# Side-chain changes in a nanobody against Dendrobium SUMO

The starting design is a 118-residue nanobody (VHH) that lays its CDR2 along a strand of the target, the small ubiquitin-related modifier (SUMO) from Dendrobium, while its CDR3 rests on a neighbouring helix. All structures and binding effects here are computed predictions, so none should be taken as a laboratory measurement.

Target sequence: MASTSSKQDKGKSKKRKGEEIISLKVKSKDGEGEEIIYRVNATSKINELKKDYSNYQSFPINSIDFFFNGREIRDEDTPEQLKMKDGDEIEALIQ

Starting nanobody: EVQLVESGGGLVQPGGSLTLSCAASGSISSYDTMAWYRQAPGKKRELVAGIYSGGLEAYADSVKGRFTISRDNAKNSVYLQMNSLRAEDTAVYYCAVSKEIGGPPDHWGQGTLVTVSS

Co-folded model of the target and the binder:
Amino acid sequence: MASTSSKQDKGKSKKRKGEEIISLKVKSKDGEGEEIIYRVNATSKINELKKDYSNYQSFPINSIDFFFNGREIRDEDTPEQLKMKDGDEIEALIQ
Amino acid sequence: EVQLVESGGGLVQPGGSLTLSCAASGSISSYDTMAWYRQAPGKKRELVAGIYSGGLEAYADSVKGRFTISRDNAKNSVYLQMNSLRAEDTAVYYCAVSKEIGGPPDHWGQGTLVTVSS
């Protein structure tokens, strides 16, 4: 069975070369609340996800920290830099 | 004033597909997020998928891999492609727009019913 999205070659001009899209799950450290799956460019800053997640949960952006494999994600980090793979999870800690 | 009109709902068999459309009247350029929510009988309205003007997409875990949101700014529209539909996807689907990414919706459509039944 072949992955259909992995062989996307010239198509048309939407999101093409240089754009790797991966899915990341964000869930709270408490285990409560909704889990949200984000599809993001691997080169985009994860801070964009934090902005969305904090607004969706009605928390100030400064009150949420994101963690990947136990390490805090920084404002300039991207999934590519952190070697995140499709299906990886981010934990949100609300202070 | 923004008005949102959903279309594309209907009756479909399990495993089938539907495409929902939401057309906005009025300027939506000041809204960062367009999203689809759904409400099944006896349940609260829940996020299904959202799309940010910079291309970020968010999905409820329950629809990941089956639904795809997309946006056409020239047509002032947002779409939800729903594949591999299941009985639990039966709900009224609402389009919504928000001024801030992830923020509470500022405007809602009237909803379109999707029924998945054999």
């Amino acid at each position: 069975m072949a992955s259909t999205s992995s062989k996307q070659d010239k198509g048309k001009s939407k999101k093409r070369k240089g754009e790797e899209i991966i899915s990341l799950k964000v869930k709270s450290k408490d285990g409560e609340g909704e889990e949200i799956i984000y599809r993001v460019n691997a080169t985009s800053k994860i801070n964009e996800l934090k902005k969305d997640y904090s607004n969706y949960q009605s928390f100030p952006i400064n009150s949420i920290d994101f963690f990947f494999n136990g390490r805090e994600i920084r404002d300039e980090d991207t999934p590519e830099q952190l070697k995140m793979k499709d299906g990886d999870e981010i934990e949100a800690l609300i202070q | 004033e923004v008005q949102l009109v959903e279309s594309g709902g209907g009756l479909v068999q399990p495993g089938g597909s539907l495409t929902l459309s939401c057309a906005a009247s009025g300027s939506i350029s000041s809204y960062d997020t367009m999203a689809w929510y759904r409400q099944a009988p006896g349940k609260k309205r829940e996020l299904v998928a959202g799309i940010y003007s910079g291309g970020l997409e968010a999905y409820a875990d329950s629809v990941k891999g089956r639904f795809t949101i997309s946006r056409d700014n020239a047509k002032n529209s947002v779409y939800l492609q729903m594949n591999s539909l299941r009985a639990e996807d039966t709900a009224v689907y609402y389009c919504a727009v928000s001024k801030e990414i992830g923020g509470p919706p500022d405007h809602w459509g009237q909803g379109t019913l999707v029924t998945v039944s054999s």

Numbering runs sequentially along each chain and follows no antibody scheme. In CDR2, binder E57 and Y59 pair backbone to backbone with target R39 and I37, respectively. Both lean on target R39, with which E57 also forms a salt bridge. Binder L56 sits against target Y38, V40 and L49, and binder A58 against that same tyrosine.

In CDR3, binder I101 lies on target K51 and D52, while binder I101 and G102 make backbone hydrogen bonds to target N55 and D52, respectively. From the framework, L47 touches target Y56, and D61 and K64 touch target I37. Binder D61 also forms a salt bridge with target K25, though it lies near the like charge of target E35.

Each trial changes binder residues in the parent, meaning the best design so far, and is compared with it.

## Trial 1: L56I/A58L

L56I/A58L ranks lower than the starting design. Both original residues touch target Y38, and the variant has no reliable placement. Moving the branch at 56 or adding bulk at 58 could spoil that fit, but the two effects cannot be separated.

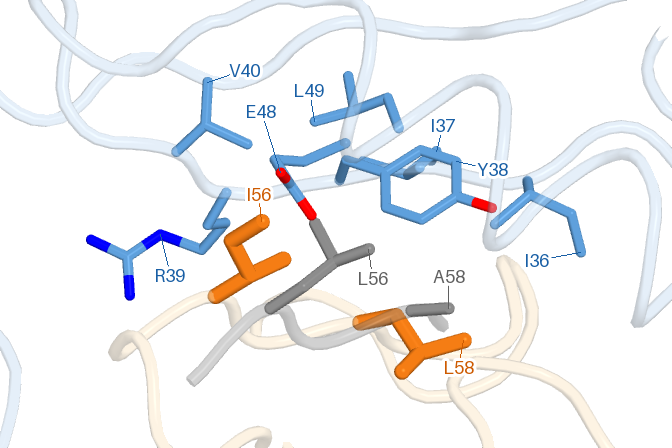
L56I/A58L near target Y38, V40 and L49, with old side chains gray, new ones orange and target residues blue. Throughout, dashed lines are the polar contacts of just the one model drawn; the discussion ignores those that don't recur across predictions.

## Trial 2: A58D

With A58D, predicted affinity decreases sharply. The alanine's methyl group rests on target Y38, whereas the aspartate variant cannot be positioned with confidence. A plausible cause is the cost of pulling a larger, charged group out of water and pressing it against an aromatic ring.

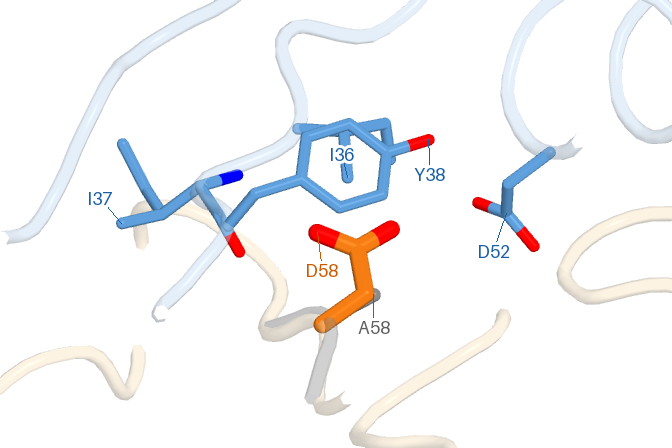
A58D laid onto the parent's pose, beside target I36, Y38 and D52.

## Trial 3: A58M/Y59H

A58M/Y59H is predicted to destabilize the complex. In the parent, these positions meet target I37, Y38 and R39, but the variant's pose is too uncertain to assign contacts. Limited room at binder position 58 would fit the result, although the histidine may contribute.

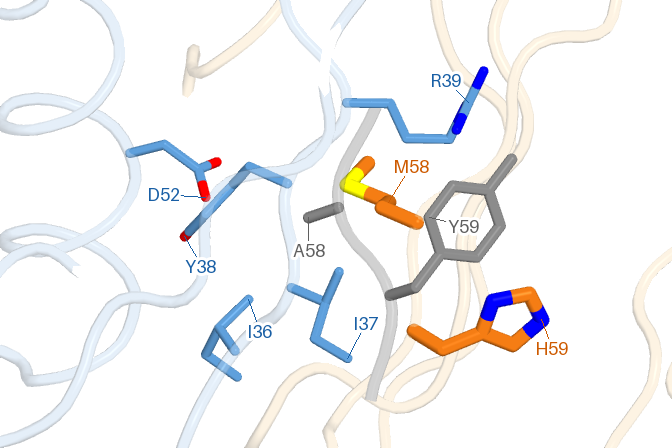
A58M/Y59H alongside target I37, Y38 and R39.

## Trial 4: E57Y/S98A

E57Y/S98A ranks higher and becomes the parent. Binder Y57 gives up the salt bridge to target R39 but keeps the backbone hydrogen bond and the packing. The pose shifts, and binder Y59 comes off that arginine. Neither serine nor alanine at binder position 98 holds a steady contact with the target.

Tyrosine can lie favorably against arginine, and the alanine might influence the shape of CDR3. The contacts do not reveal which change helps.

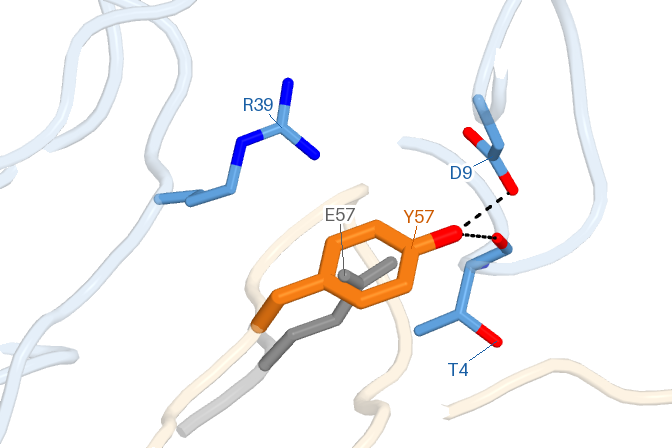
E57Y with target R39, T4 and D9.

## Trial 5: I51S/A58F

I51S/A58F ranks far lower, and no dependable pose emerges. Phenylalanine may be too large for the spot where binder A58 meets target Y38. Binder I51 has no lasting target contact, but serine there could disturb the nanobody's own packing beneath CDR2.

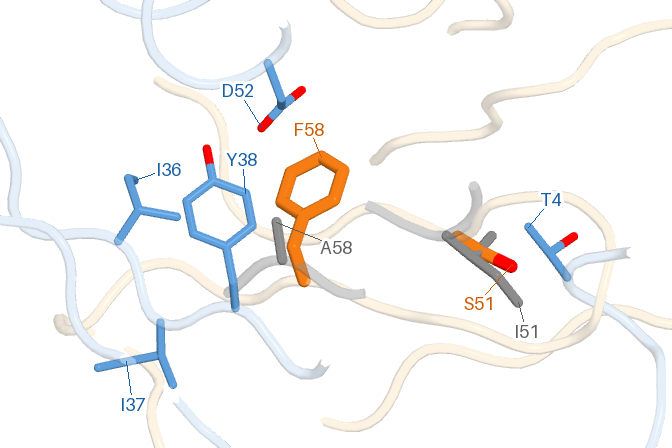
I51S/A58F superimposed on the parent's pose, near target I36, I37 and Y38.

## Trial 6: L56M

L56M increases predicted affinity by a large margin and is carried forward. Methionine touches the same residues as the parent's leucine: target Y38, V40, E48 and L49. New partners therefore do not explain the gain. The longer, unbranched side chain probably settles more snugly into this largely hydrophobic patch between strand and helix.

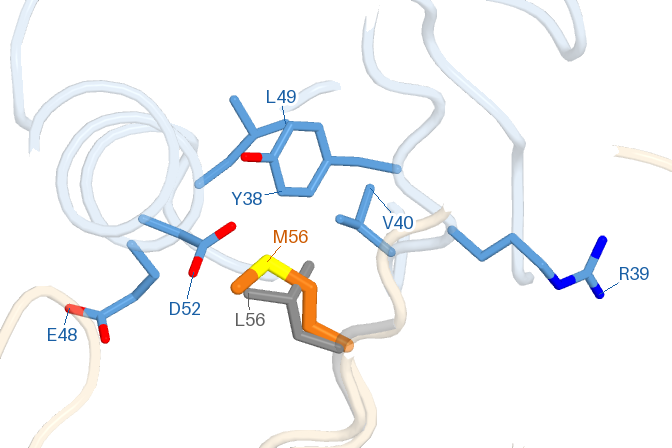
L56M among target Y38, V40, E48 and L49.

## Trial 7: I101W

With I101W, predicted affinity decreases. The isoleucine rests on target D52, while tryptophan also reaches target V40, E48 and L49. The pose moves, adding a salt bridge from binder R38 to target E34 and hydrogen bonds from binder Y57 and G102 to target R39 and N55, respectively.

However, binder M56 loses its packing against target Y38, E48 and L49. The indole appears to compete for methionine's patch, and the added contacts seem not to repay that loss.

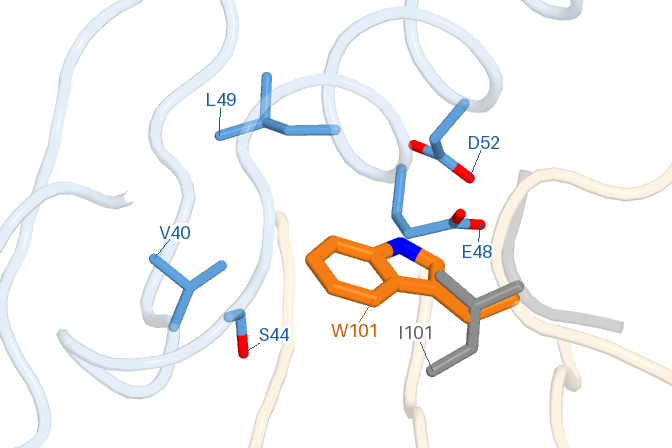
I101W near target V40, E48, L49 and D52, with the parent laid onto the new pose.

## Trial 8: Y57L/Y59R

Y57L/Y59R ranks below the parent. The backbone bonds to target R39 and I37 survive, and leucine still touches R39, but binder M56 loses contact with target E48. An arginine placed near target R39 may be electrostatically unfavorable, though neither change is tested alone.

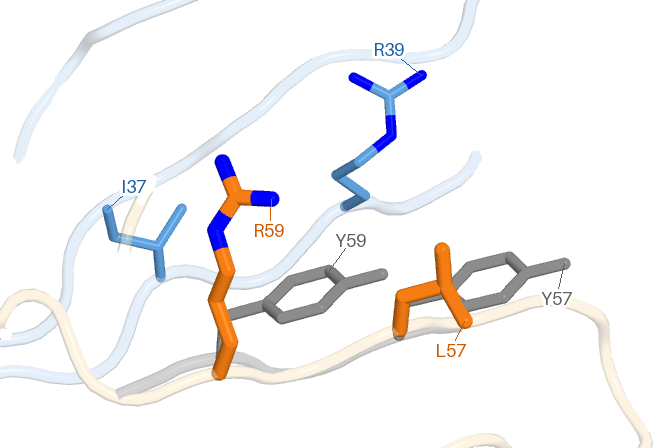
Y57L/Y59R opposite target I37 and R39.

## Trial 9: Y59A/G102R

Y59A/G102R is predicted to destabilize the complex strongly. In the parent, binder Y59 pairs with the backbone of target I37, and binder G102 only grazes target K51, D52 and N55. The variant has no trustworthy pose. Removing the ring might loosen CDR2, or arginine might crowd the loop against the helix.

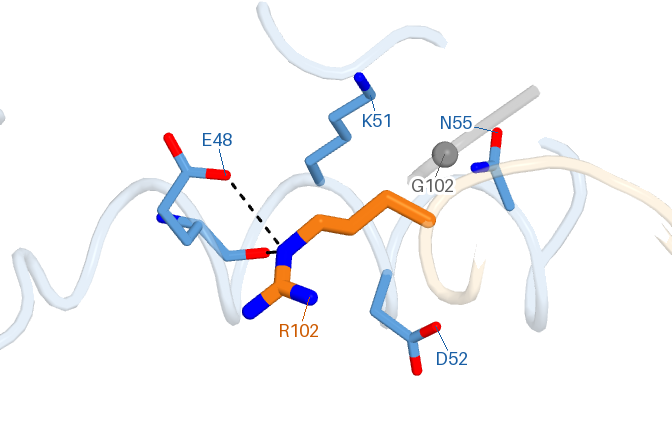
G102R beside target E48, K51, D52 and N55.

## Trial 10: M56A/Y57E

For M56A/Y57E, predicted affinity decreases steeply. Alanine keeps only target V40 from methionine's patch. Glutamate retains the backbone bond to target R39 and trades packing for a salt bridge. Since position 56 alone has a large effect in trial 6, the underfilled patch is the likelier cause.

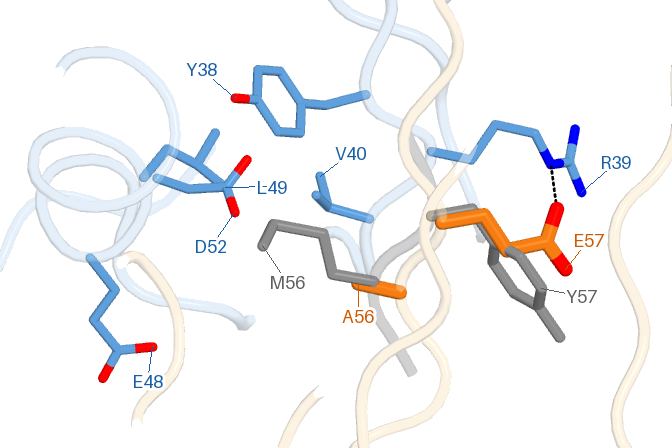
M56A/Y57E with target Y38, R39, V40 and L49.

## Trial 11: Y52E/Y59L

Y52E/Y59L ranks far below the parent, leaving the binding geometry unresolved. The parent's Y52 both hydrogen-bonds to and lies against target D52, so glutamate would plausibly bring two negative charges together. Leucine at binder position 59, where the backbone pairs with target I37, may add to the loss.

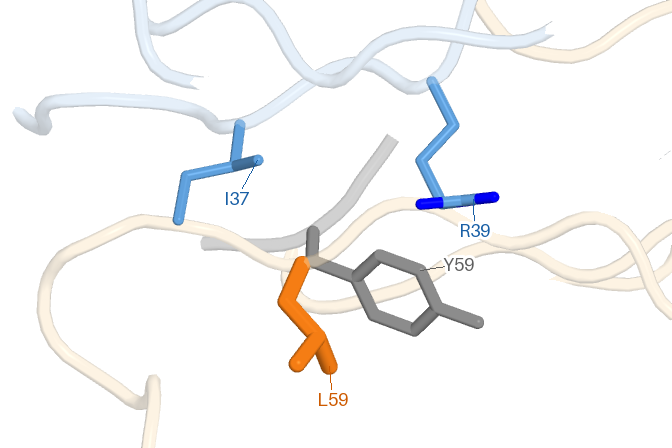
Y59L next to target I37 and R39.

## Trial 12: Y57E/G103N

Y57E/G103N is predicted to stabilize the complex, and both changes enter the parent. Binder E57 again swaps packing on target R39 for a salt bridge, with the backbone bond intact. Where binder G103 only brushes target N55, N103 makes a backbone hydrogen bond to it. Contact with target E48 passes from binder M56 to I101.

Better anchoring of CDR3 is a reasonable guess, but the credit cannot be divided. Position 57 has now gone both ways in higher-ranking pairs, which suggests that either residue is workable.

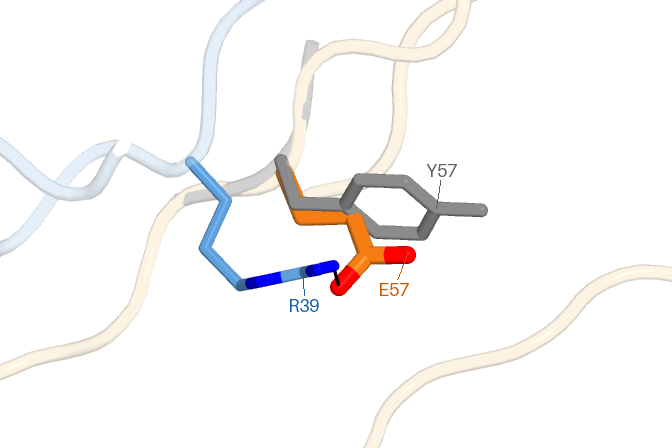
Y57E facing target R39.

## Trial 13: Y52D/N103S

Y52D/N103S greatly decreases predicted affinity. The new aspartate makes no steady target contact, so the tyrosine's hydrogen bond and packing with target D52 disappear. Serine merely skims target N55, and binder I101 also leaves target D52. As in trial 11, an acid seems a poor replacement for this tyrosine, although the lost bond at 103 may matter too.

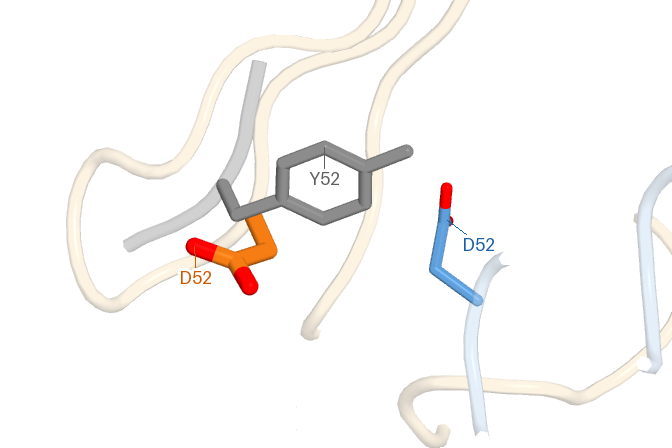
Binder Y52D with target D52.

## Trial 14: Y59V/I101Y

Y59V/I101Y ranks lower. Valine keeps the backbone bond to target I37 and adds packing there. Binder Y101 stays on target K51 and D52 but replaces packing against target E48 with a hydrogen bond to its backbone. Binder Y52 and G102 gain hydrogen bonds to target Y56 and N55, respectively. These apparently useful contacts leave the decline unexplained.

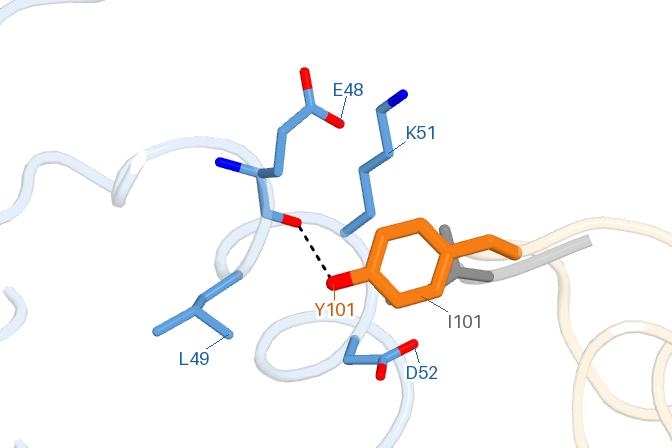
I101Y against target E48, L49, K51 and D52.

## Trial 15: I101N/P104A

With I101N/P104A, predicted affinity decreases. Isoleucine lies across target E48, K51 and D52, while asparagine holds none of them steadily. Binder position 104 stays at the fringe of target N55 either way. Lost packing against the carbon portions of those charged side chains is the more apparent explanation.

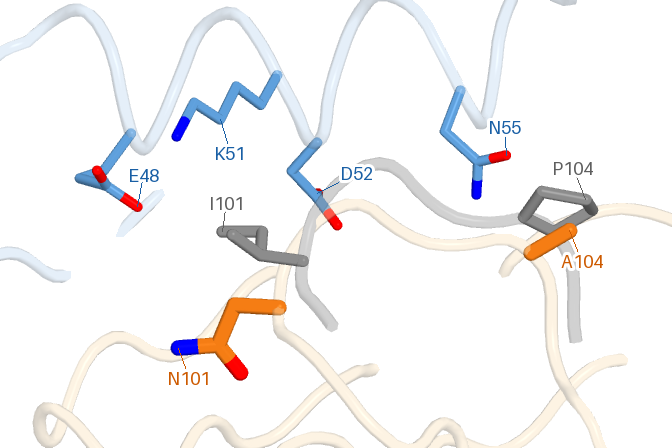
I101N/P104A near target E48, K51, D52 and N55.

## Trial 16: I101W/P104E

I101W/P104E is predicted to destabilize the complex severely. Tryptophan keeps target E48 and D52 but exchanges K51 for L49, again reaching into the patch used by binder M56. Glutamate, like proline, hardly meets target N55. Tryptophan is already unfavorable alone in trial 7, and removing proline may further loosen the loop.

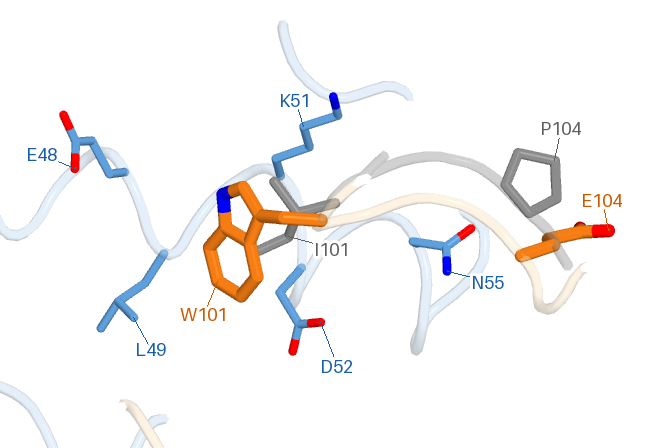
I101W/P104E with target E48, L49, K51, D52 and N55.

## The final design

The best design comes from trial 12 and ranks far higher than the start. It carries L56M/S98A/G103N, with position 57 back at its original glutamate, and its interface is predicted with confidence.

Final nanobody: EVQLVESGGGLVQPGGSLTLSCAASGSISSYDTMAWYRQAPGKKRELVAGIYSGGMEAYADSVKGRFTISRDNAKNSVYLQMNSLRAEDTAVYYCAVAKEIGNPPDHWGQGTLVTVSS

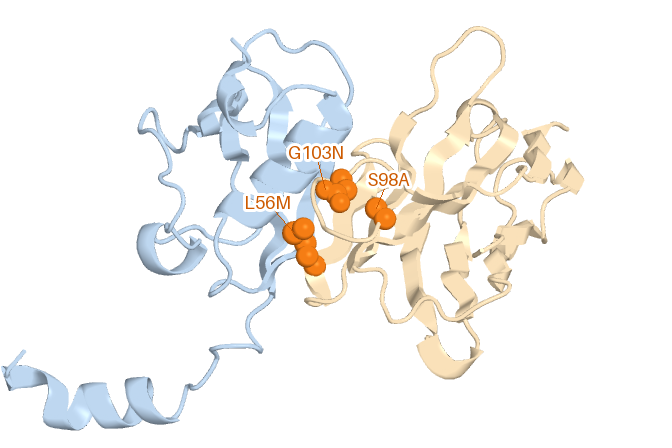
The whole final complex, with the target pale blue, the binder pale orange and side chains that differ from the start as orange spheres.

## What this target wants from a binder

Along the target strand, the predictions favor backbone pairing from binder positions 57 and 59 to target R39 and I37. Glutamate or tyrosine can serve at 57. Tyrosine is the safest choice at 59, although its replacements all come with a second change. The clearest preferences are a flexible, hydrophobic methionine at 56, against target Y38, V40 and L49, and a small alanine at 58.

On the helix, the favored design has binder Y52 against target D52, a medium-sized aliphatic I101 across target E48, K51 and D52, and a backbone hydrogen bond from binder N103 to target N55. Framework residues L47, D61 and K64 extend the interface, but no trial varies them.

The predictions argue against bulk or charge at binder position 58, a very short side chain at 56, acids at 52, and aromatic or small polar residues at 101. Of these warnings, only A58D and I101W rest on single changes. Extra contacts are no guarantee of higher predicted affinity, particularly when they come at the expense of binder M56.